# Designing a minibinder for a Flavobacterium response regulator receiver domain

The target was a response regulator receiver domain-containing protein from an unclassified Flavobacterium, possibly just one domain of it.

Target sequence: MKYKNILQIDDDYDDCDFFEQALKAVSHAHYTAVTNPLDALRLLTNKEIKPDLIFMDVNMPLMSGPELLTEIKKREATKDIVDFRYNF

Starting binder: MKKEERIKLLMKFAEEWEEKYKEVMKKGFIAEIVYNITPEGPAISLGVIAPEEKIKEYLKNYPDYEVRIEPYEDEELYVEIFLKLEELEEQ

Computed backbone of the complex, before any changes:
């Protein structure tokens, strides 16, 4: 797998634990979970985290999927990061 | 589908669709890849946000695909173009 730094944005700790277990079974990539989408935006903008792949949950009540996607793509630092949105 | 298989599939799609994703973004669209669980099984779509005129032009590239269109903020639309898993595994 080519991705080395994977960020998951998901406000459900059980989903994060599920994702981490499954990811470690198939990859050695560094994994970071952020449960608050506004915190994720700040960290990305400030370059405190530098993922090459973002997974985000569709069902986040504080910020909808399209809203978070739009904010990420407005920013030069993050607009080129490949992101996946999922709905479990 | 088991948890590990779902993640393997997502990783494979990210690698296969990275170039297409970058092409869409270069055209000025906001795009994402969406993984859904449906009664028929897992479904993957390309989600795109853009003004209606750009959406109409872009959809000419996907004439035989199932699409879902929803209003988005202002004068933009959110469009999902539903992909087939078999097509994602082929060149």
């Amino acid at each position: 797998m080519k991705y080395k730094n994977i960020l998951q944005i998901d406000d459900d700790y059980d989903d994060c634990d599920f994702f981490e277990q499954a990811l470690k079974a198939v990859s050695h990539a560094h994994y970071t979970a952020v449960t608050n989408p506004l915190d994720a935006l700040r960290l990305l903008t400030n370059k405190e985290i530098k993922p090459d792949l973002i997974f985000m949950d569709v069902n986040m009540p504080l910020m909808s999927g399209p809203e978070l996607l739009t904010e990420i793509k407005k920013r030069e630092a993050t607009k080129d990061i490949v992101d996946f949105r999922y709905n479990f | 589908m088991k948890k590990e298989e779902r993640i393997k599939l997502l990783m494979k799609f990210a690698e296969e669709w990275e170039e297409k994703y970058k092409e869409v973004m270069k055209k000025g669209f906001i795009a994402e890849i969406v993984y859904n669980i449906t009664p028929e099984g897992p479904a993957i779509s390309l989600g795109v946000i853009a003004p209606e005129e750009k959406i109409k032009e872009y959809l000419k590239n996907y004439p035989d695909y199932e699409v879902r269109i929803e209003p988005y903020e202002d004068e933009e639309l959110y469009v999902e173009i539903f992909l087939k898993l078999e097509e994602l595994e082929e060149q």

All structures and outcomes here are computed predictions, and none comes from an assay.

## The binder's first helix and first strand

Trial 1 put leucine in place of Glu18 and phenylalanine in place of Ile30, and the variant underperformed the starting design in silico. It had no reliable pose. In the first helix, Glu18 had formed a salt bridge with target Lys2 and a hydrogen bond with target Tyr3, which leucine cannot do. In the first strand, Ile30 had rested against target Leu69 and Lys73, where a ring might crowd. Either mutation could have been responsible.

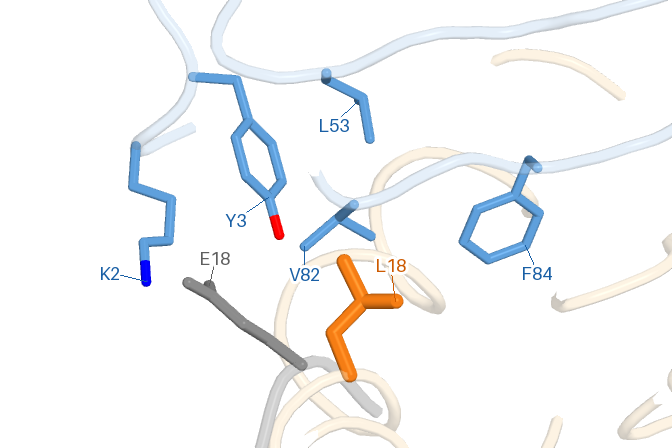
Leucine in place of Glu18, laid onto the earlier pose near target Lys2, Tyr3 and Val82, with the old side chain gray, the new one orange and target residues blue. The close-ups each come from a single predicted structure, whose polar contacts are dashed; the text follows the consensus of the predictions, so the two can differ.

Methionine in place of Leu10, in trial 2, gave a better predicted binder and became the incumbent. This helix position kept its contacts with target Phe55 and Phe84 and now reached Phe88. The longer, flexible side chain probably fitted the aromatic cluster better, although the binder's Met11 traded target Leu53 and Phe55 for Leu23.

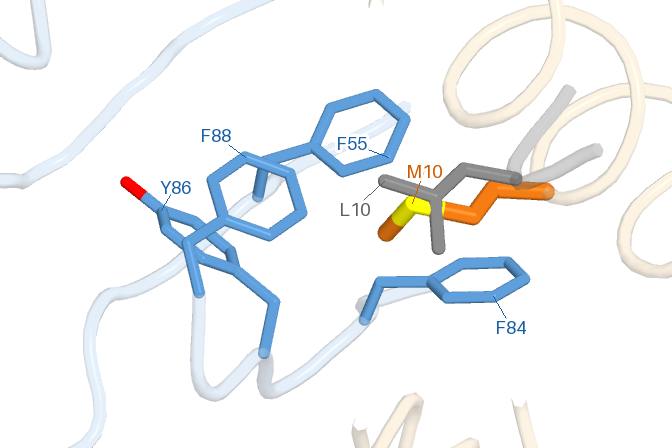
Methionine in place of Leu10, among target Phe55, Phe84, Tyr86 and Phe88.

Trial 3 combined glycine in place of Ala31 with alanine in place of Glu32. The pair was predicted to be tolerated, without gain, and the incumbent stayed. Strand position 31 only grazed the target either way. Removing Glu32 cost a salt bridge with target Arg85 but also removed a negative charge near target Asp83, so the effects may have cancelled.

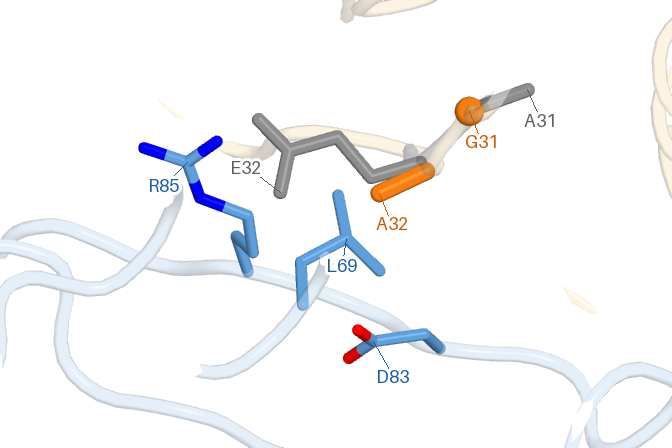
Glycine in place of Ala31 and alanine in place of Glu32, beside target Leu69, Asp83 and Arg85.

With phenylalanine in place of Tyr35 and glycine in place of Glu75, trial 4 matched the incumbent in silico and was not kept. Strand residue 35 still touched target Phe84 and paired with Arg85 and Asn87 through backbone hydrogen bonds, which need no side-chain hydroxyl. Loop position 75 had no lasting target contact in either form.

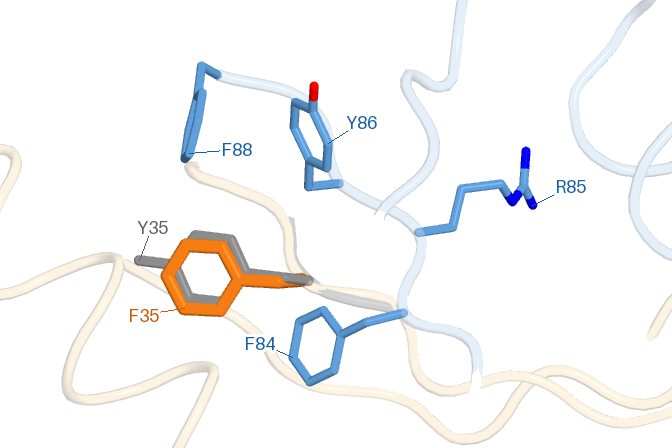
Phenylalanine in place of Tyr35, beside target Phe84, Arg85, Tyr86 and Phe88.

Trial 5, aspartate in place of Ala14 and arginine in place of Tyr21, was predicted to be severely damaging. No dependable pose emerged. Ala14 had nestled against target Tyr3 and Phe84, a spot that would plausibly resist a buried charge. Further along the helix, Tyr21 had hydrogen-bonded to target Lys73, Asp83 and the Ile81 backbone while covering Val82. Both were lost together, so their shares of the damage were unknown.

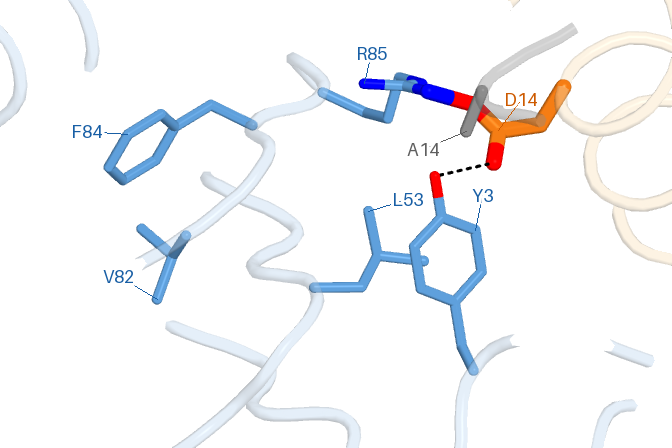
Aspartate in place of Ala14, near target Tyr3, Leu53, Val82 and Phe84.

Trial 6 restored leucine in place of Met10 and added proline in place of Ala31, yielding a poorer predicted binder. Its pose was uncertain. Reversion presumably gave up methionine's reach to target Phe88, but Leu10 had supported a pose originally. Proline, which lacks a backbone NH, may also have distorted the strand.

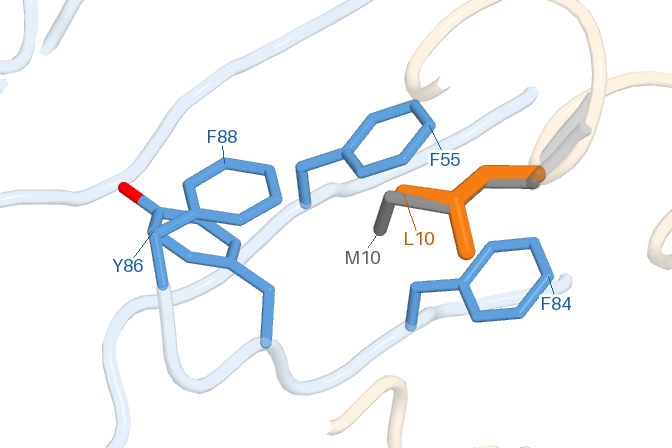
Leucine in place of Met10, among target Phe55, Phe84, Tyr86 and Phe88.

## The helix's N-terminal end and the binder's sheet

In trial 7, leucine in place of Lys3 and leucine in place of Met11 together outperformed the incumbent in silico, and both were carried forward. Lys3 had touched only target Phe18, whereas Leu3 also met Ala22 and Phe88, a nonpolar patch well suited to it. Position 11 kept target Met1 and exchanged Ile6 and Leu23 for Phe55, while the binder's Lys8 picked up target Val26. Neither mutation was tested alone.

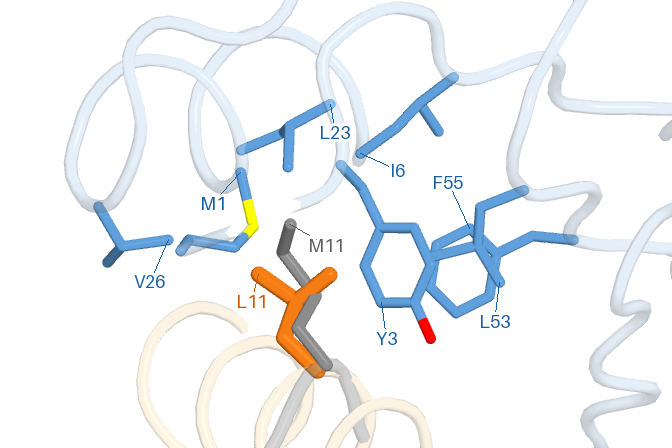
Leucine in place of Met11, surrounded by target residues including Met1, Ile6, Leu23 and Phe55.

Lysine in place of Glu4 was predicted to be neutral in trial 8 and was not retained. Glu4 had lain against target Ala22, Ala25 and Val26. Lysine kept only Ala22, and the binder's Lys8 lost target Val26. With no charged partner involved, these contacts seemed to contribute little.

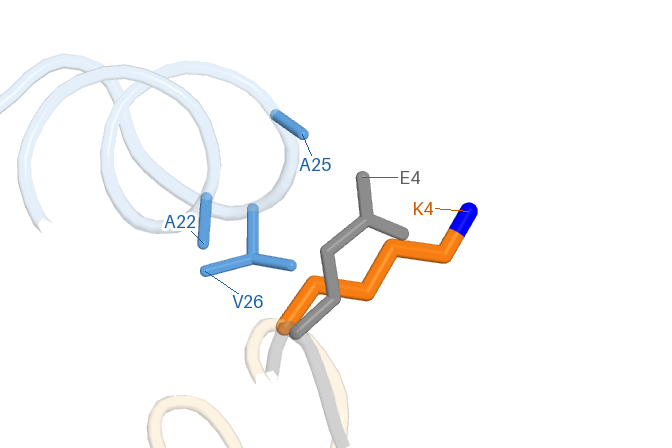
Lysine in place of Glu4, beside target Ala22, Ala25 and Val26.

Trial 9 used phenylalanine in place of both Tyr35 and Tyr72, and performed on a par with the incumbent in silico, leaving it in place. Residue 35 kept its backbone pairing while shifting from target Tyr86 and Phe88 to Phe84. In the third strand, residue 72 gave up a hydrogen bond to target Thr70 and leaned on Pro66, perhaps an even trade.

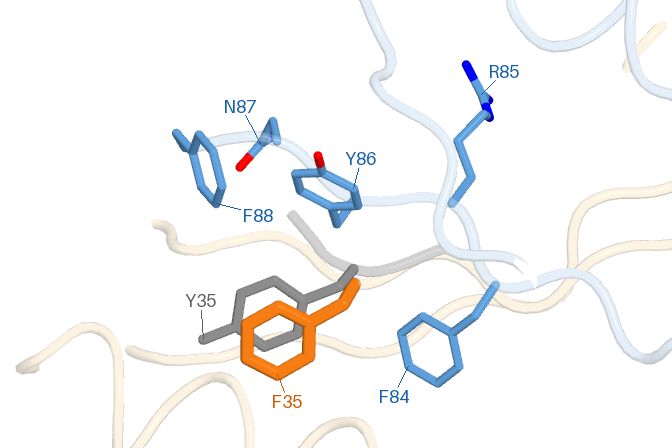
Phenylalanine in place of Tyr35, along target Phe84 through Phe88.

Lysine in place of Glu4 returned in trial 10, alongside phenylalanine in place of Tyr78. The result was predicted to be tolerated but no better, so neither stayed. Lys4 again touched only target Ala22. In the fourth strand, Phe78 could not make tyrosine's hydrogen bond to target Arg85, which appeared dispensable here.

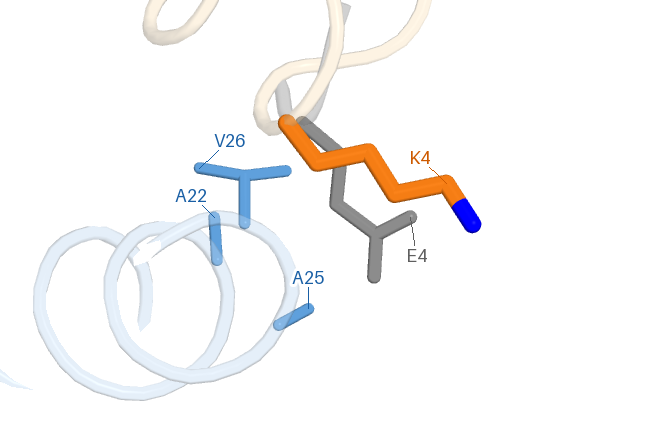
Lysine in place of Glu4, facing target Ala22, Ala25 and Val26.

## Along the helix and across the strands

Trial 11 introduced arginine in place of Lys22 and glutamate in place of Ile37. The pair was predicted to be advantageous and became the incumbent. Lys22 had made no lasting contact, whereas arginine, with its longer reach and several donors, hydrogen-bonded from the helix to the backbone of target Asp80. Strand position 37 remained marginal near target Asn87, and the binder's Tyr21 lost its bond to target Asp83. The arginine offered a plausible explanation, but was not tested separately.

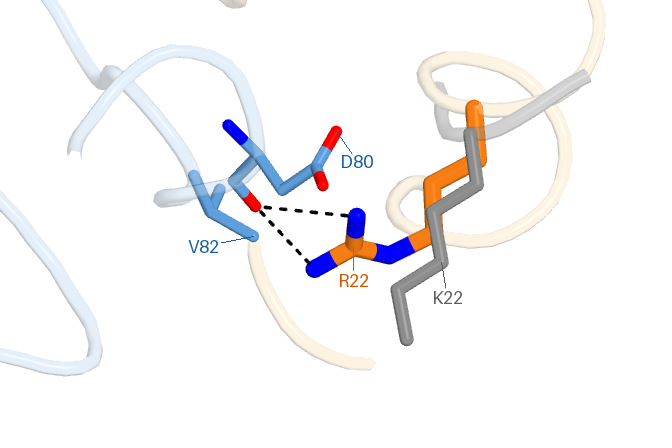
Arginine in place of Lys22, near target Asp80 and Val82.

For trial 12, valine in place of Ile7 and phenylalanine in place of Tyr72 left predicted binding essentially unchanged, and neither was kept. The smaller helix residue still reached target Phe19, Ala22 and Leu23. Phe72 stayed on target Pro66 and replaced the hydrogen bond to Thr70 with nonpolar contact.

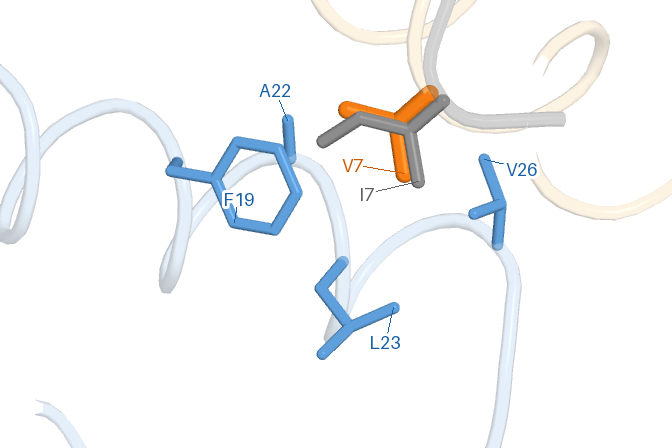
Valine in place of Ile7, against target Phe19, Ala22, Leu23 and Val26.

Arginine in place of Glu4 with proline in place of Glu18 made trial 13 a far poorer predicted binder. Arg4 preserved the contacts with target Ala22, Ala25 and Val26. Pro18 lost target Lys2, Tyr3 and Val82, and the binder's Tyr21 came away from target Lys73, Ile81 and Val82. Proline was the likelier cause, since it removed the carboxylate and tends to kink helices.

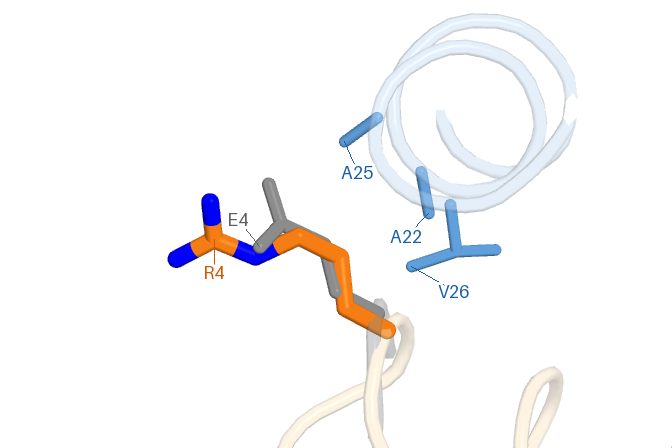
Arginine in place of Glu4, beside target Ala22, Ala25 and Val26.

Trial 14 tested phenylalanine in place of Tyr35 alone, and it underperformed the incumbent in silico. The ring still met target Phe84, Tyr86 and Phe88, and the backbone pairing survived. Elsewhere, binder Glu32 sat near the like-charged target Asp83, while binder Tyr21 regained its bond to that residue. These contacts did not clearly explain why a mutation tolerated in earlier combinations now cost something.

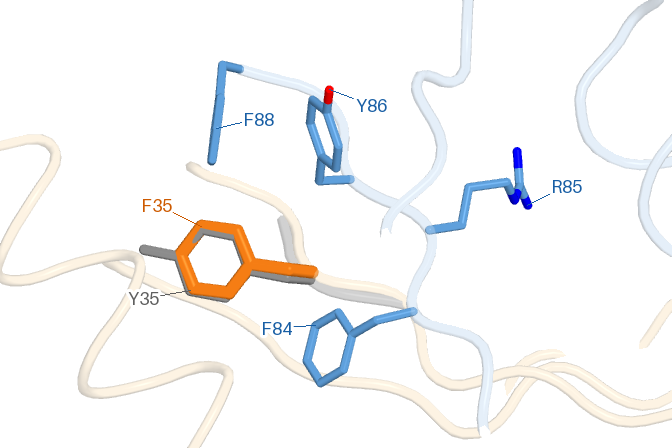
Phenylalanine in place of Tyr35, next to target Phe84, Arg85, Tyr86 and Phe88.

Phenylalanine in place of Tyr72 and threonine in place of Phe82 produced a better predicted binder in trial 15, and both joined the incumbent. Phe72 lay against target Pro66 and Thr70 without tyrosine's hydrogen bond, while fourth-strand position 82 had no steady target contact before or after. Binder Met10 gained target Tyr86, binder Ile44 gained target Phe84, and binder Glu37 formed backbone hydrogen bonds with target Asn87. Phe72 had brought no gain in earlier pairings, so Thr82 may have helped indirectly by resettling the sheet.

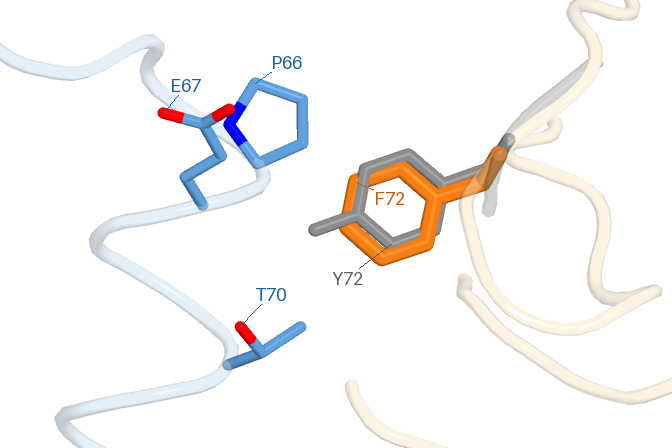
Phenylalanine in place of Tyr72, near target Pro66, Glu67 and Thr70.

Trial 16 paired glutamate in place of Met25 with phenylalanine in place of Tyr35, and was predicted to be damaging. On the helix, Glu25 turned methionine's packing against target Lys73 into a salt bridge. Phe35 kept its backbone pairing but lost target Tyr86, and binder Ile44 lost target Phe84.

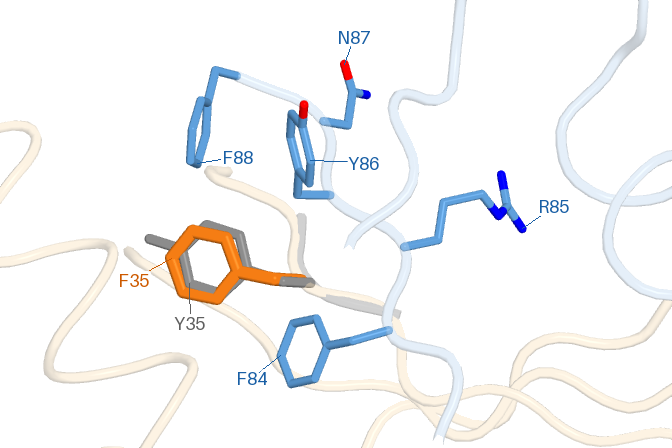
Phenylalanine in place of Tyr35, alongside target Phe84 through Phe88.

Glutamate in place of Met25 on its own, in trial 17, was predicted to be tolerated without benefit and was not adopted. The salt bridge with target Lys73 formed again, perhaps only repaying the lost packing and the cost of desolvation. This pointed to Phe35 as the liability in the previous trial.

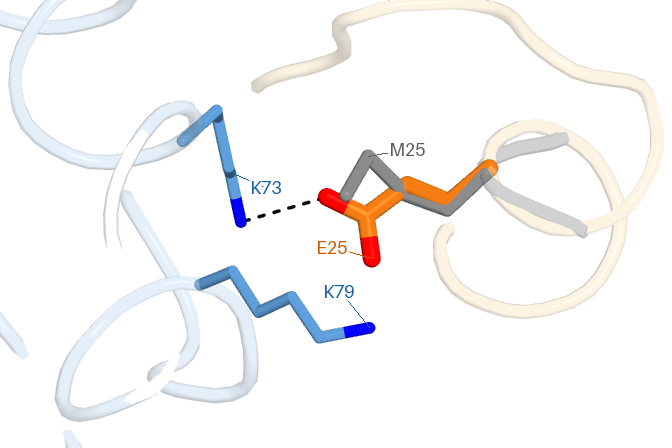
Glutamate in place of Met25, near target Lys73 and Lys79.

## What the target wants from a binder

The best design came from trial 15 and far outperformed the start in silico, with a confidently modelled interface. Its new residues were Leu3, Met10, Leu11, Arg22, Glu37, Phe72 and Thr82.

Final binder: MKLEERIKLMLKFAEEWEEKYREVMKKGFIAEIVYNETPEGPAISLGVIAPEEKIKEYLKNYPDYEVRIEPFEDEELYVEITLKLEELEEQ

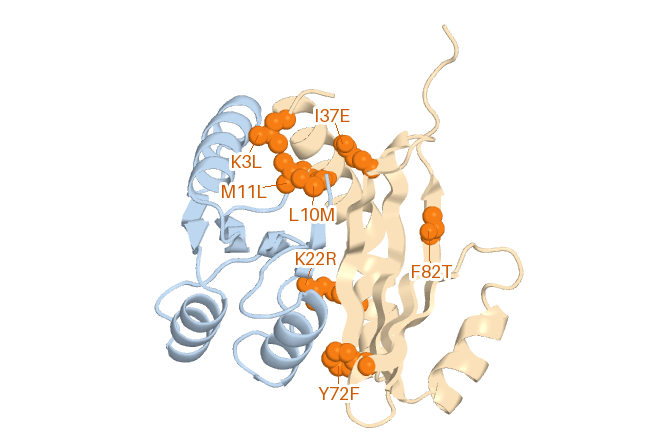
The whole final complex, with the target pale blue, the binder pale orange and side chains that differ from the start as orange spheres.

The predictions favored a nonpolar helix face against the target's aromatic-rich surface, including Phe18, Phe19, Phe55, Phe84 and Phe88. On the binder, that meant flexible methionine at 10, aliphatic residues at 3, 7 and 11, and small alanine at 14. Further along, they favored polar anchors: Glu18 for target Lys2 and Tyr3, Tyr21 for target Lys73 and Ile81, and probably Arg22 for the target's Asp80 backbone.

They also favored backbone pairing of binder residues 33, 35 and 37 with target Asp83, Arg85 and Asn87, with tyrosine preferred at 35. Binder Phe72, over target Pro66, was favored together with Thr82, while positions 4, 25 and 32 were more permissive.

The mutations to avoid, judging mostly from pairs, were proline in the contacting helix or strand, a charge at 14, and loss of Glu18 or Tyr21. An added salt bridge did not by itself improve predicted binding.